The binder, a nanobody, covered a patch of its target, a cyclase, formed by helices, adjoining loops and a little β-strand. This surface was rich in acidic side chains, interspersed with arginines and a few nonpolar groups. All structures and outcomes described here were computational predictions, untested by experiment.

Target sequence: MTVEFERRTTLPTTPERAFDVSLDVDLHLESFKDSEESIVGGVTSGEMALGDTVTWRARHFGIWWTMTSTITEYERPHRFVDEQKKGPFKSFRHVHVFESLDDGSTLMIDSVEFAAPLGVLGRIAEKVALERYLPRLIELRNAELTRFFASPGGAA

Starting binder sequence: EVQLVESGGGLVQPGRSLTLSCAASGFDVSRYRMGWYRQAPGKQRELVAAIHRSPTEYADSVKGRFTISRDNAKNSIYLQMNSLRPEDTALYYCARRSHRRGKVYYVWGQGTQVTVSS

The two are predicted to dock like this:
Amino acid sequence: MTVEFERRTTLPTTPERAFDVSLDVDLHLESFKDSEESIVGGVTSGEMALGDTVTWRARHFGIWWTMTSTITEYERPHRFVDEQKKGPFKSFRHVHVFESLDDGSTLMIDSVEFAAPLGVLGRIAEKVALERYLPRLIELRNAELTRFFASPGGAA
Amino acid sequence: EVQLVESGGGLVQPGRSLTLSCAASGFDVSRYRMGWYRQAPGKQRELVAAIHRSPTEYADSVKGRFTISRDNAKNSIYLQMNSLRPEDTALYYCARRSHRRGKVYYVWGQGTQVTVSS
């Protein structure tokens, strides 16, 4: 059984910056620091590109999880896709879309599709908990991106 | 350890050309926005040129005269400066733009002096 969800976020920046910063592995680590997330393989810093992999290690529900993601589609500045190459899901796919808005801001659309995790997480009760947990993780990541672009940082 | 080392500065006559080099270590230049900045005495440091994916960026005062480039195999960036003018006299810095804790910060090199004088 496949679960899908979508989140829409308006970012006060251009599609080019939203696209590039969304691929920055350092910012992703900051978004999930409460889960003690770290990179244990692949791209360890900076921006990912097509075909790059990253292996994350994080703690969720008191258990350490490892997931390898890869960038499978890359169309700057409009769209990229990351997918699980190896990890706890049967499948995981995250589509990122960036659309210009008339006021110079960007609509970022996150579309996530995943199938039941392997092992004990495949049980119905655990699936329902995960179906609520993953969208919240995306919302936290998107809140961090919103805070990042709202800061007056030294773009110069 | 992340380091940026600039070279190629010097004293040149107006109208001549000069090429600056920046060798990076501890990271992959292709994964970051890299740039050249300059600071003349008593002035603020200003962007000269930046290279990321596309397009490259230039300050208005150097458009058509300066070209930024990147060599991924040498993990380096360059600034080709043509038709140099006395107002181009400055300390030139290589920089990497970085993101940390929701903030933008820069890693700087030591700088290389360019002096344009007759």

Residues were numbered sequentially along each chain, not by an antibody scheme. All three of the binder's complementarity-determining regions (CDRs) met the target. CDR1 lay against the target loop running from Val43 to Glu47, CDR2 reached target Asp20, Glu47 and Arg76, and CDR3 faced target Asp24, Glu30 and Phe148. Each trial compared a binder mutation with the parent sequence, meaning the best design up to that point.

## Trial 1: p.Tyr32Asp

The binder was modified by p.Tyr32Asp, and its predicted affinity fell. In CDR1, Tyr32 had hydrogen-bonded to target Ser45 and to the backbone of Gly46, while resting against that glycine. The variant could not be placed reliably on the target. Aspartate was probably too short to cover the loop as the ring had.

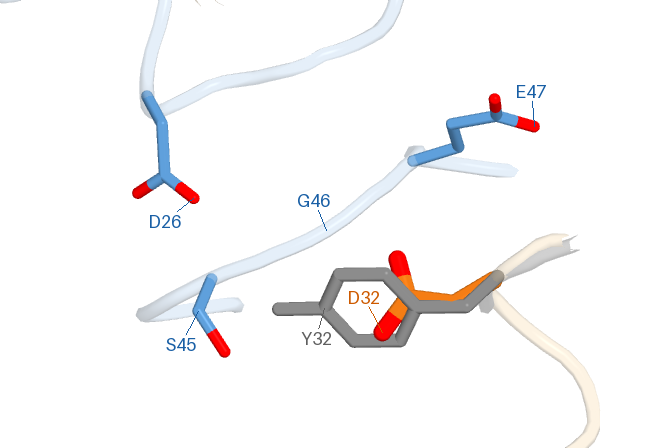
The p.Tyr32Asp variant overlaid on the parent pose, with the old side chain gray, the new one orange, and target Asp26, Ser45, Gly46 and Glu47 blue. Dashes in these pictures mark polar contacts in a single prediction; the text follows the consensus of the predictions, so the two can differ.

## Trial 2: p.Tyr106Trp

The verdict on p.Tyr106Trp was a predicted loss of binding. Tyr106, in CDR3, had made no consistent contact with the target, yet the larger tryptophan left the binding arrangement uncertain. The contacts did not explain this result.

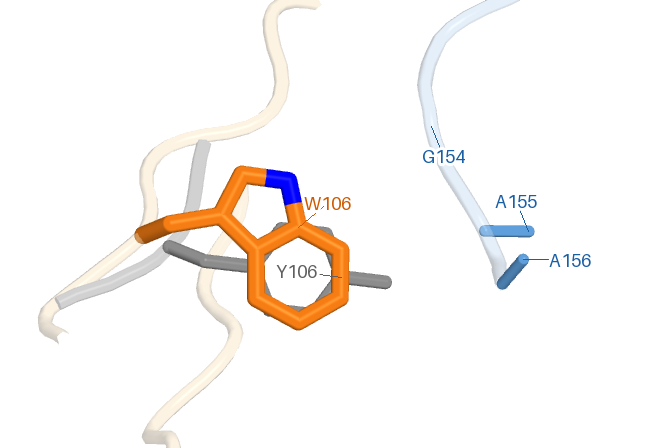
The p.Tyr106Trp variant overlaid on the parent pose, with target Gly154, Ala155 and Ala156.

## Trial 3: p.His99Tyr

When p.His99Tyr was introduced, modelled binding was essentially unchanged. In CDR3, His99 had hydrogen-bonded to target Asp24 and leaned on Phe148. Tyrosine lay against target Val21, Asp24 and Phe148 without that bond, and the backbone of binder Arg101 lost its hydrogen bond to target Glu30. Broader packing may have offset the polar losses. The parent sequence was retained.

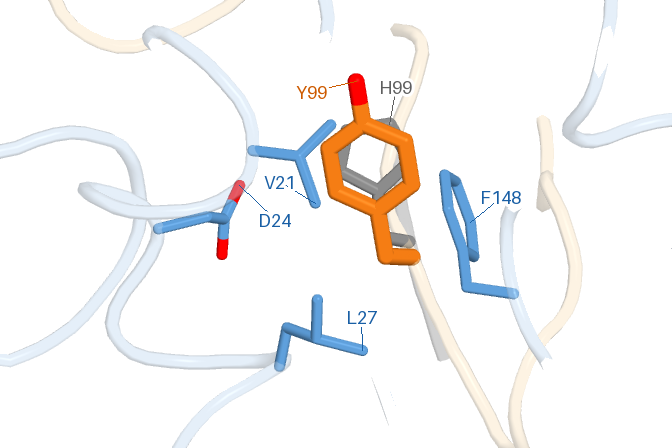
The p.His99Tyr mutation beside target Val21, Asp24, Leu27 and Phe148.

## Trial 4: p.Tyr106Leu

Set against the parent sequence, the p.Tyr106Leu variant was about equal in predicted binding and was not adopted. Neither side chain engaged the target consistently. This position apparently needed no aromatic ring, although it had not tolerated the bulkier tryptophan.

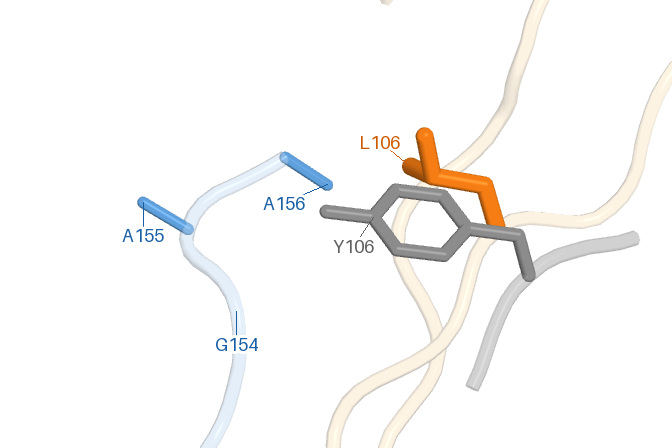
The p.Tyr106Leu mutation with target Gly154, Ala155 and Ala156.

## Trial 5: p.Arg33Tyr

With the binder altered by p.Arg33Tyr, computed affinity declined. Arg33, in CDR1, had no regular partner on the target, so no lost contact accounted for the decline or for the variant's uncertain placement. An indirect effect on loop shape or overall charge was possible.

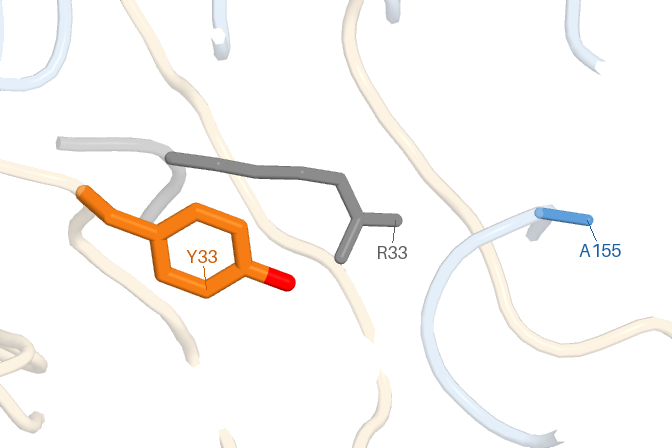
The p.Arg33Tyr mutation with target Ala155.

## Trial 6: p.Arg53Phe

For p.Arg53Phe, the prediction was a loss. In CDR2, Arg53 had formed salt bridges with target Asp20 and Glu47 and hydrogen bonds with Tyr74 and the Met48 backbone. It had also pressed against target Arg76 despite their like charges. Phenylalanine, which gave no dependable complex, could supply neither charge nor hydrogen bonds and probably suited this polar site poorly.

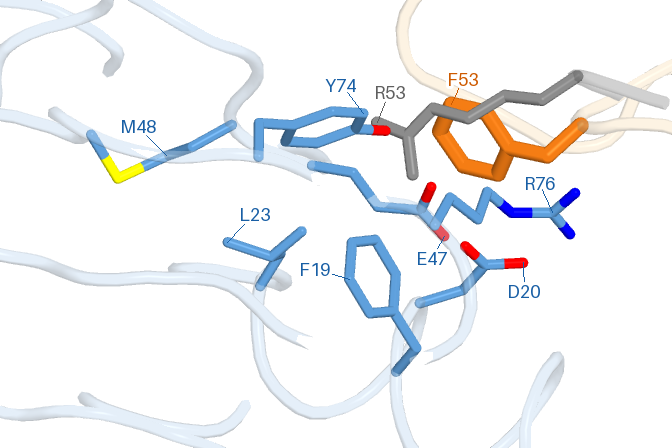
The p.Arg53Phe variant overlaid on the parent pose, among target Asp20, Glu47, Met48, Tyr74 and Arg76.

## Trial 7: p.Tyr32Leu

Introducing p.Tyr32Leu weakened predicted binding. The tyrosine's contacts with target Ser45 and Gly46 gave way to an ill-defined interface. Since both a charged and a nonpolar replacement had fared worse, the loop appeared to prefer a flat ring bearing a hydroxyl group.

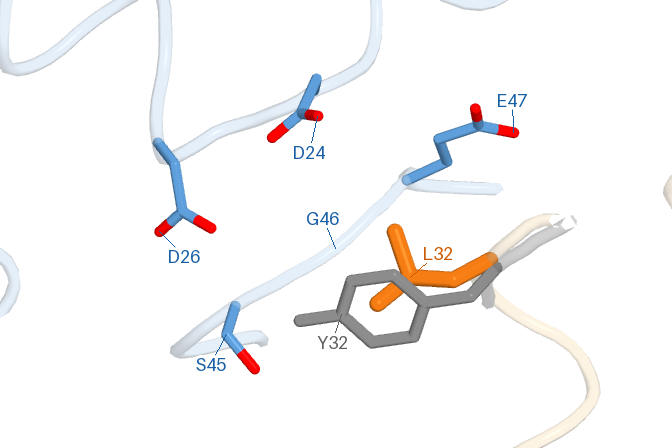
The p.Tyr32Leu variant overlaid on the parent pose, near target Asp26, Ser45, Gly46 and Glu47.

## Trial 8: p.Ser54Trp

Compared with the parent sequence, the p.Ser54Trp variant was inferior in modelled binding. Ser54, in CDR2, had hydrogen-bonded through its backbone to target Arg76. No trustworthy arrangement emerged with tryptophan, whose bulk may have crowded the site or distorted the loop.

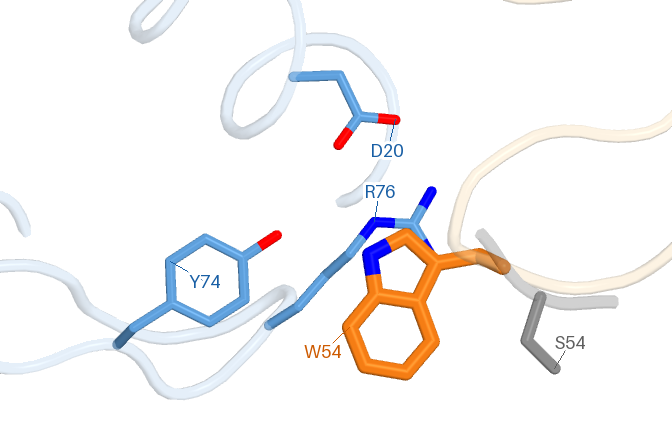
The p.Ser54Trp variant overlaid on the parent pose, near target Asp20, Tyr74 and Arg76.

## Trial 9: p.Arg100Lys

The binder received p.Arg100Lys, and its expected affinity dropped. Arg100, in CDR3, had only grazed target Glu30, and lysine preserved its charge. Even so, the variant's position on the target was uncertain, a result that so faint a contact did not explain.

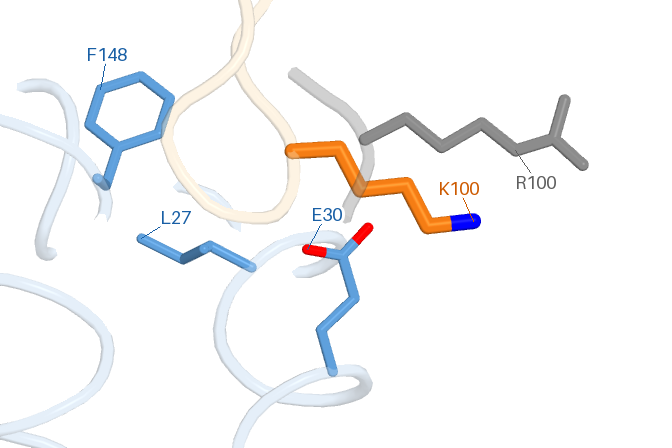
The p.Arg100Lys variant overlaid on the parent pose, near target Leu27, Glu30 and Phe148.

## Trial 10: p.Ser54Asp

The verdict on p.Ser54Asp was a predicted gain. Where serine had offered target Arg76 a backbone hydrogen bond, aspartate formed a salt bridge with it. Elsewhere, binder His99 acquired a hydrogen bond to target Arg17. Pairing with a local positive charge was the likely benefit, even on a largely acidic surface. This variant became the parent sequence.

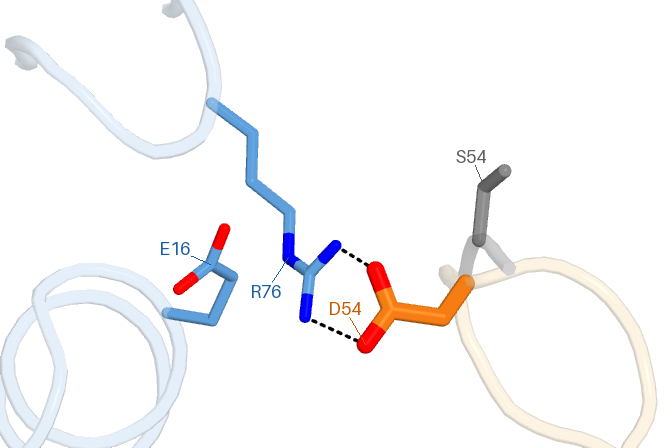
The p.Ser54Asp mutation beside target Glu16 and Arg76.

## Trial 11: p.Asp54Glu

When p.Asp54Glu was introduced, predicted binding was greatly weakened. Aspartate had paired with target Arg76, whereas glutamate yielded no reliable interface. Charge alone was evidently insufficient. The extra methylene group may have carried the carboxylate out of position, perhaps toward target Glu16.

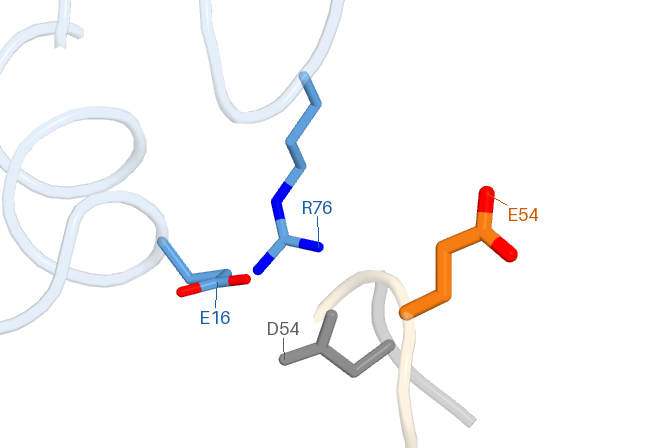
The p.Asp54Glu mutation beside target Glu16 and Arg76.

## Trial 12: p.Arg31Lys

Set against the parent sequence, the p.Arg31Lys variant was far inferior in computed binding. In CDR1, Arg31 had lain along target Val43 and Gly46, hydrogen-bonded to the Glu47 backbone through both main chain and side chain, and formed a salt bridge with Asp52. The lysine variant could not be positioned with any certainty. Its amine probably could not bridge partners as the broad, planar guanidinium group had.

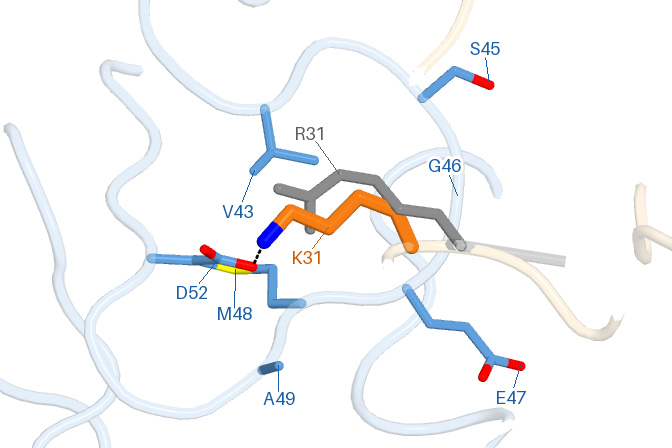
The p.Arg31Lys mutation among target Val43, Gly46, Glu47 and Asp52.

## Trial 13: p.Arg100Ser

The binder was modified by p.Arg100Ser, and its predicted affinity rose sharply. Arg100 had no persistent target contact in this parent sequence. Serine merely brushed target Leu27, Glu30 and Phe148, while binder Arg53 lost its hydrogen bond to target Tyr74, so the contacts did not explain the gain. A small residue may have fitted where both arginine and lysine were awkward. The mutation was carried forward alongside Asp54.

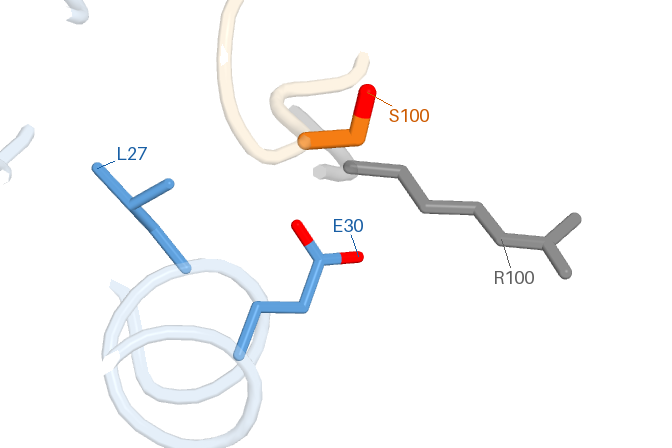
The p.Arg100Ser mutation beside target Leu27 and Glu30.

## Trial 14: p.His99Lys

For p.His99Lys, the prediction was a large loss. His99 had hydrogen-bonded to target Arg17 and Asp24 while resting on Phe148, and with lysine the interface became doubtful. An imidazole ring can both donate and accept hydrogen bonds. Charged lysine could only donate, lacked a ring, and may have been repelled by the target's arginine.

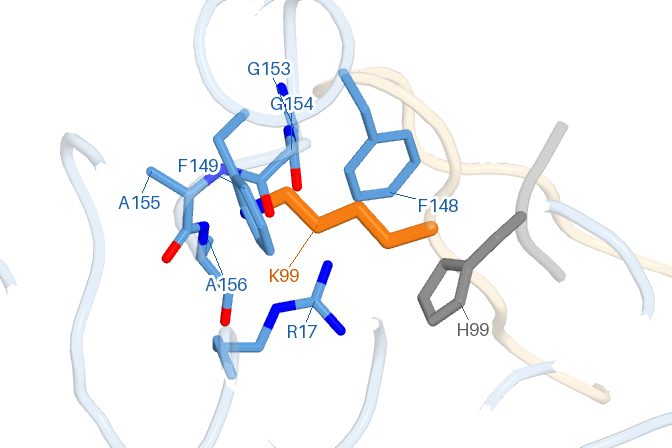
The p.His99Lys variant overlaid on the parent pose, with target Arg17, Phe148, Phe149 and Gly153 to Ala156.

## Trial 15: p.His99Phe

Introducing p.His99Phe weakened modelled binding. Phenylalanine settled against target Val21, Asp24 and Phe148 but gave up the hydrogen bonds to Arg17 and Asp24. New salt bridges from binder Arg97 to target Asp20 and Glu47, and contact between binder Lys103 and target Gly153, did not compensate. Taken with tyrosine's neutral result in an earlier parent sequence, this suggested a preference for a ring with some polarity.

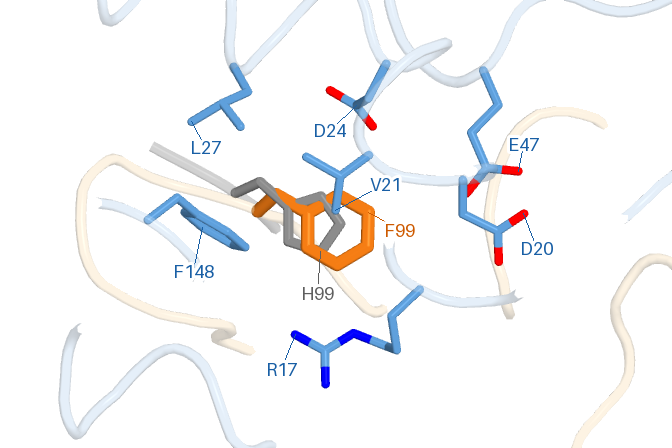
The p.His99Phe mutation among target Arg17, Val21, Asp24 and Phe148.

## Trial 16: p.Gly102Arg

Compared with the parent sequence, the p.Gly102Arg variant was superior in predicted binding. By this stage the backbone of Gly102, in CDR3, was hydrogen-bonded to target Ser151. Arginine kept that bond, added a salt bridge to target Glu144 and lay against Arg147 on the same helix. These additions apparently outweighed repulsion between the arginines, and the variant became the parent sequence.

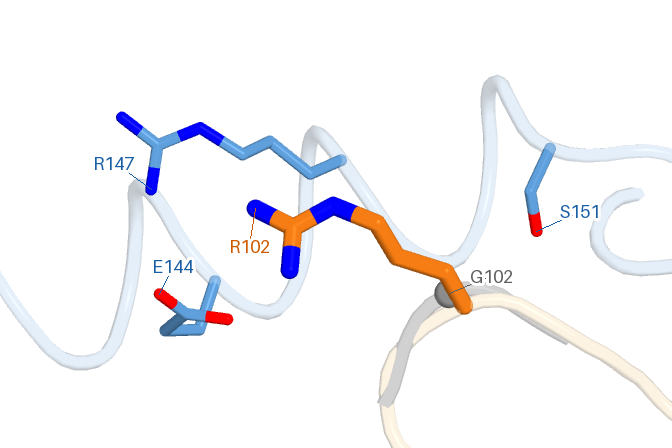
The p.Gly102Arg mutation beside target Glu144, Arg147 and Ser151.

## Trial 17: p.Val104Asn

With the binder altered by p.Val104Asn, computed affinity fell steeply. Val104, in CDR3, had nestled against target Phe148 and Gly153, whereas asparagine held no lasting contact and the binder shifted. Binder His99 exchanged its hydrogen bonds to target Arg17 and Asp24 for packing against Val21 and Asp24. Binder Arg53 gained a hydrogen bond to the target's Met48 backbone, and binder Arg102 no longer had the charge of target Arg147 close by. The nonpolar valine had probably helped hold CDR3 in register.

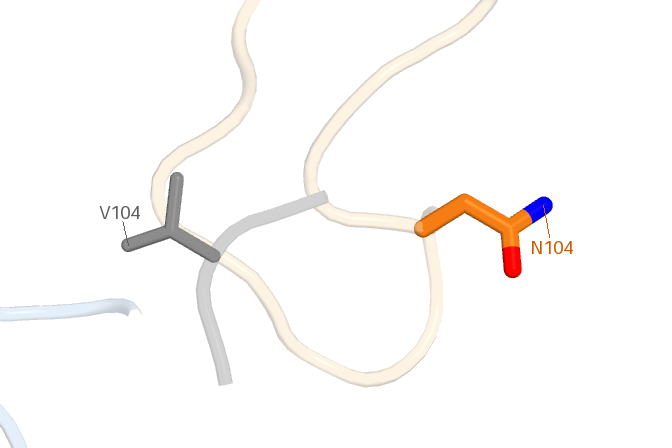
The p.Val104Asn mutation, with the parent binder overlaid on the new pose and no target residue near enough to draw.

## Trial 18: p.Tyr32Leu

The verdict on p.Tyr32Leu, made this time in the updated parent sequence, was a large predicted loss. Tyr32 had both packed against and hydrogen-bonded to target Asp26, Ser45 and Gly46. Leucine only skimmed the glycine. As in trial 7, an aliphatic side chain seemed unable to replace the ring's reach and its hydroxyl group.

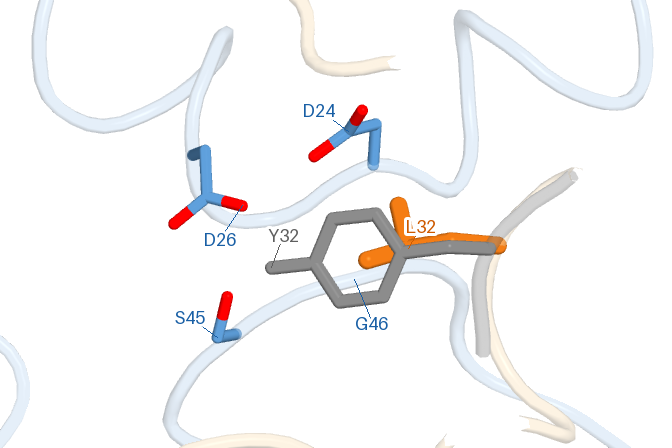
The p.Tyr32Leu mutation beside target Asp24, Asp26, Ser45 and Gly46.

## The resulting design

The best design in the series was that of trial 16, which carried p.Ser54Asp/p.Arg100Ser/p.Gly102Arg. It was predicted to bind far better than the starting binder, and its interface was modelled with confidence.

Final binder sequence: EVQLVESGGGLVQPGRSLTLSCAASGFDVSRYRMGWYRQAPGKQRELVAAIHRDPTEYADSVKGRFTISRDNAKNSIYLQMNSLRPEDTALYYCARRSHSRRKVYYVWGQGTQVTVSS

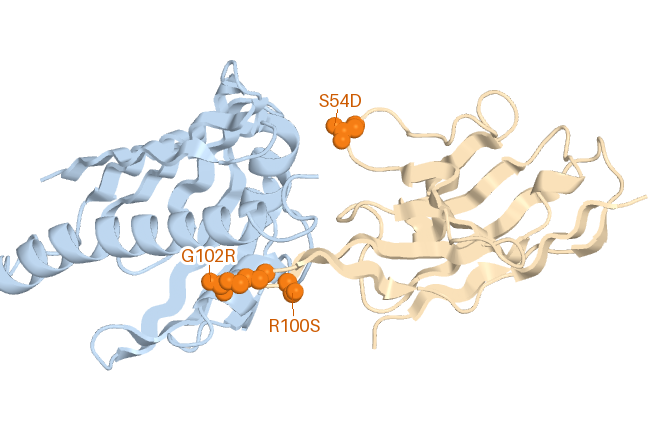
The whole final complex, with the target pale blue, the binder pale orange and the side chains that differ from the start as orange spheres.

In CDR1, the predictions favored Arg31, to span the target's Glu47 backbone and Asp52, and Tyr32, to cover target Asp26, Ser45 and Gly46. In CDR2 they favored locally matched charges, with Arg53 opposite target Glu47 and the short Asp54 opposite target Arg76. Binder His52 and Arg101 also made contacts but were never varied.

In CDR3, the preferred side chains were a polar ring at position 99, where histidine linked target Arg17 and Asp24; a small serine at 100; arginine at 102, reaching target Glu144; and nonpolar valine at 104, against target Phe148.

The predictions argued against lysine at binder positions 31, 99 and 100, loss of the tyrosine at 32, phenylalanine at 53 or 99, longer or bulkier residues at 54, and polar asparagine at 104. Tyrosine at 33 and tryptophan at 106 were also disfavored, although neither position had consistently touched the target. Across this surface, a complementary charge appeared to help only when the side chain also had the length and shape to deliver it.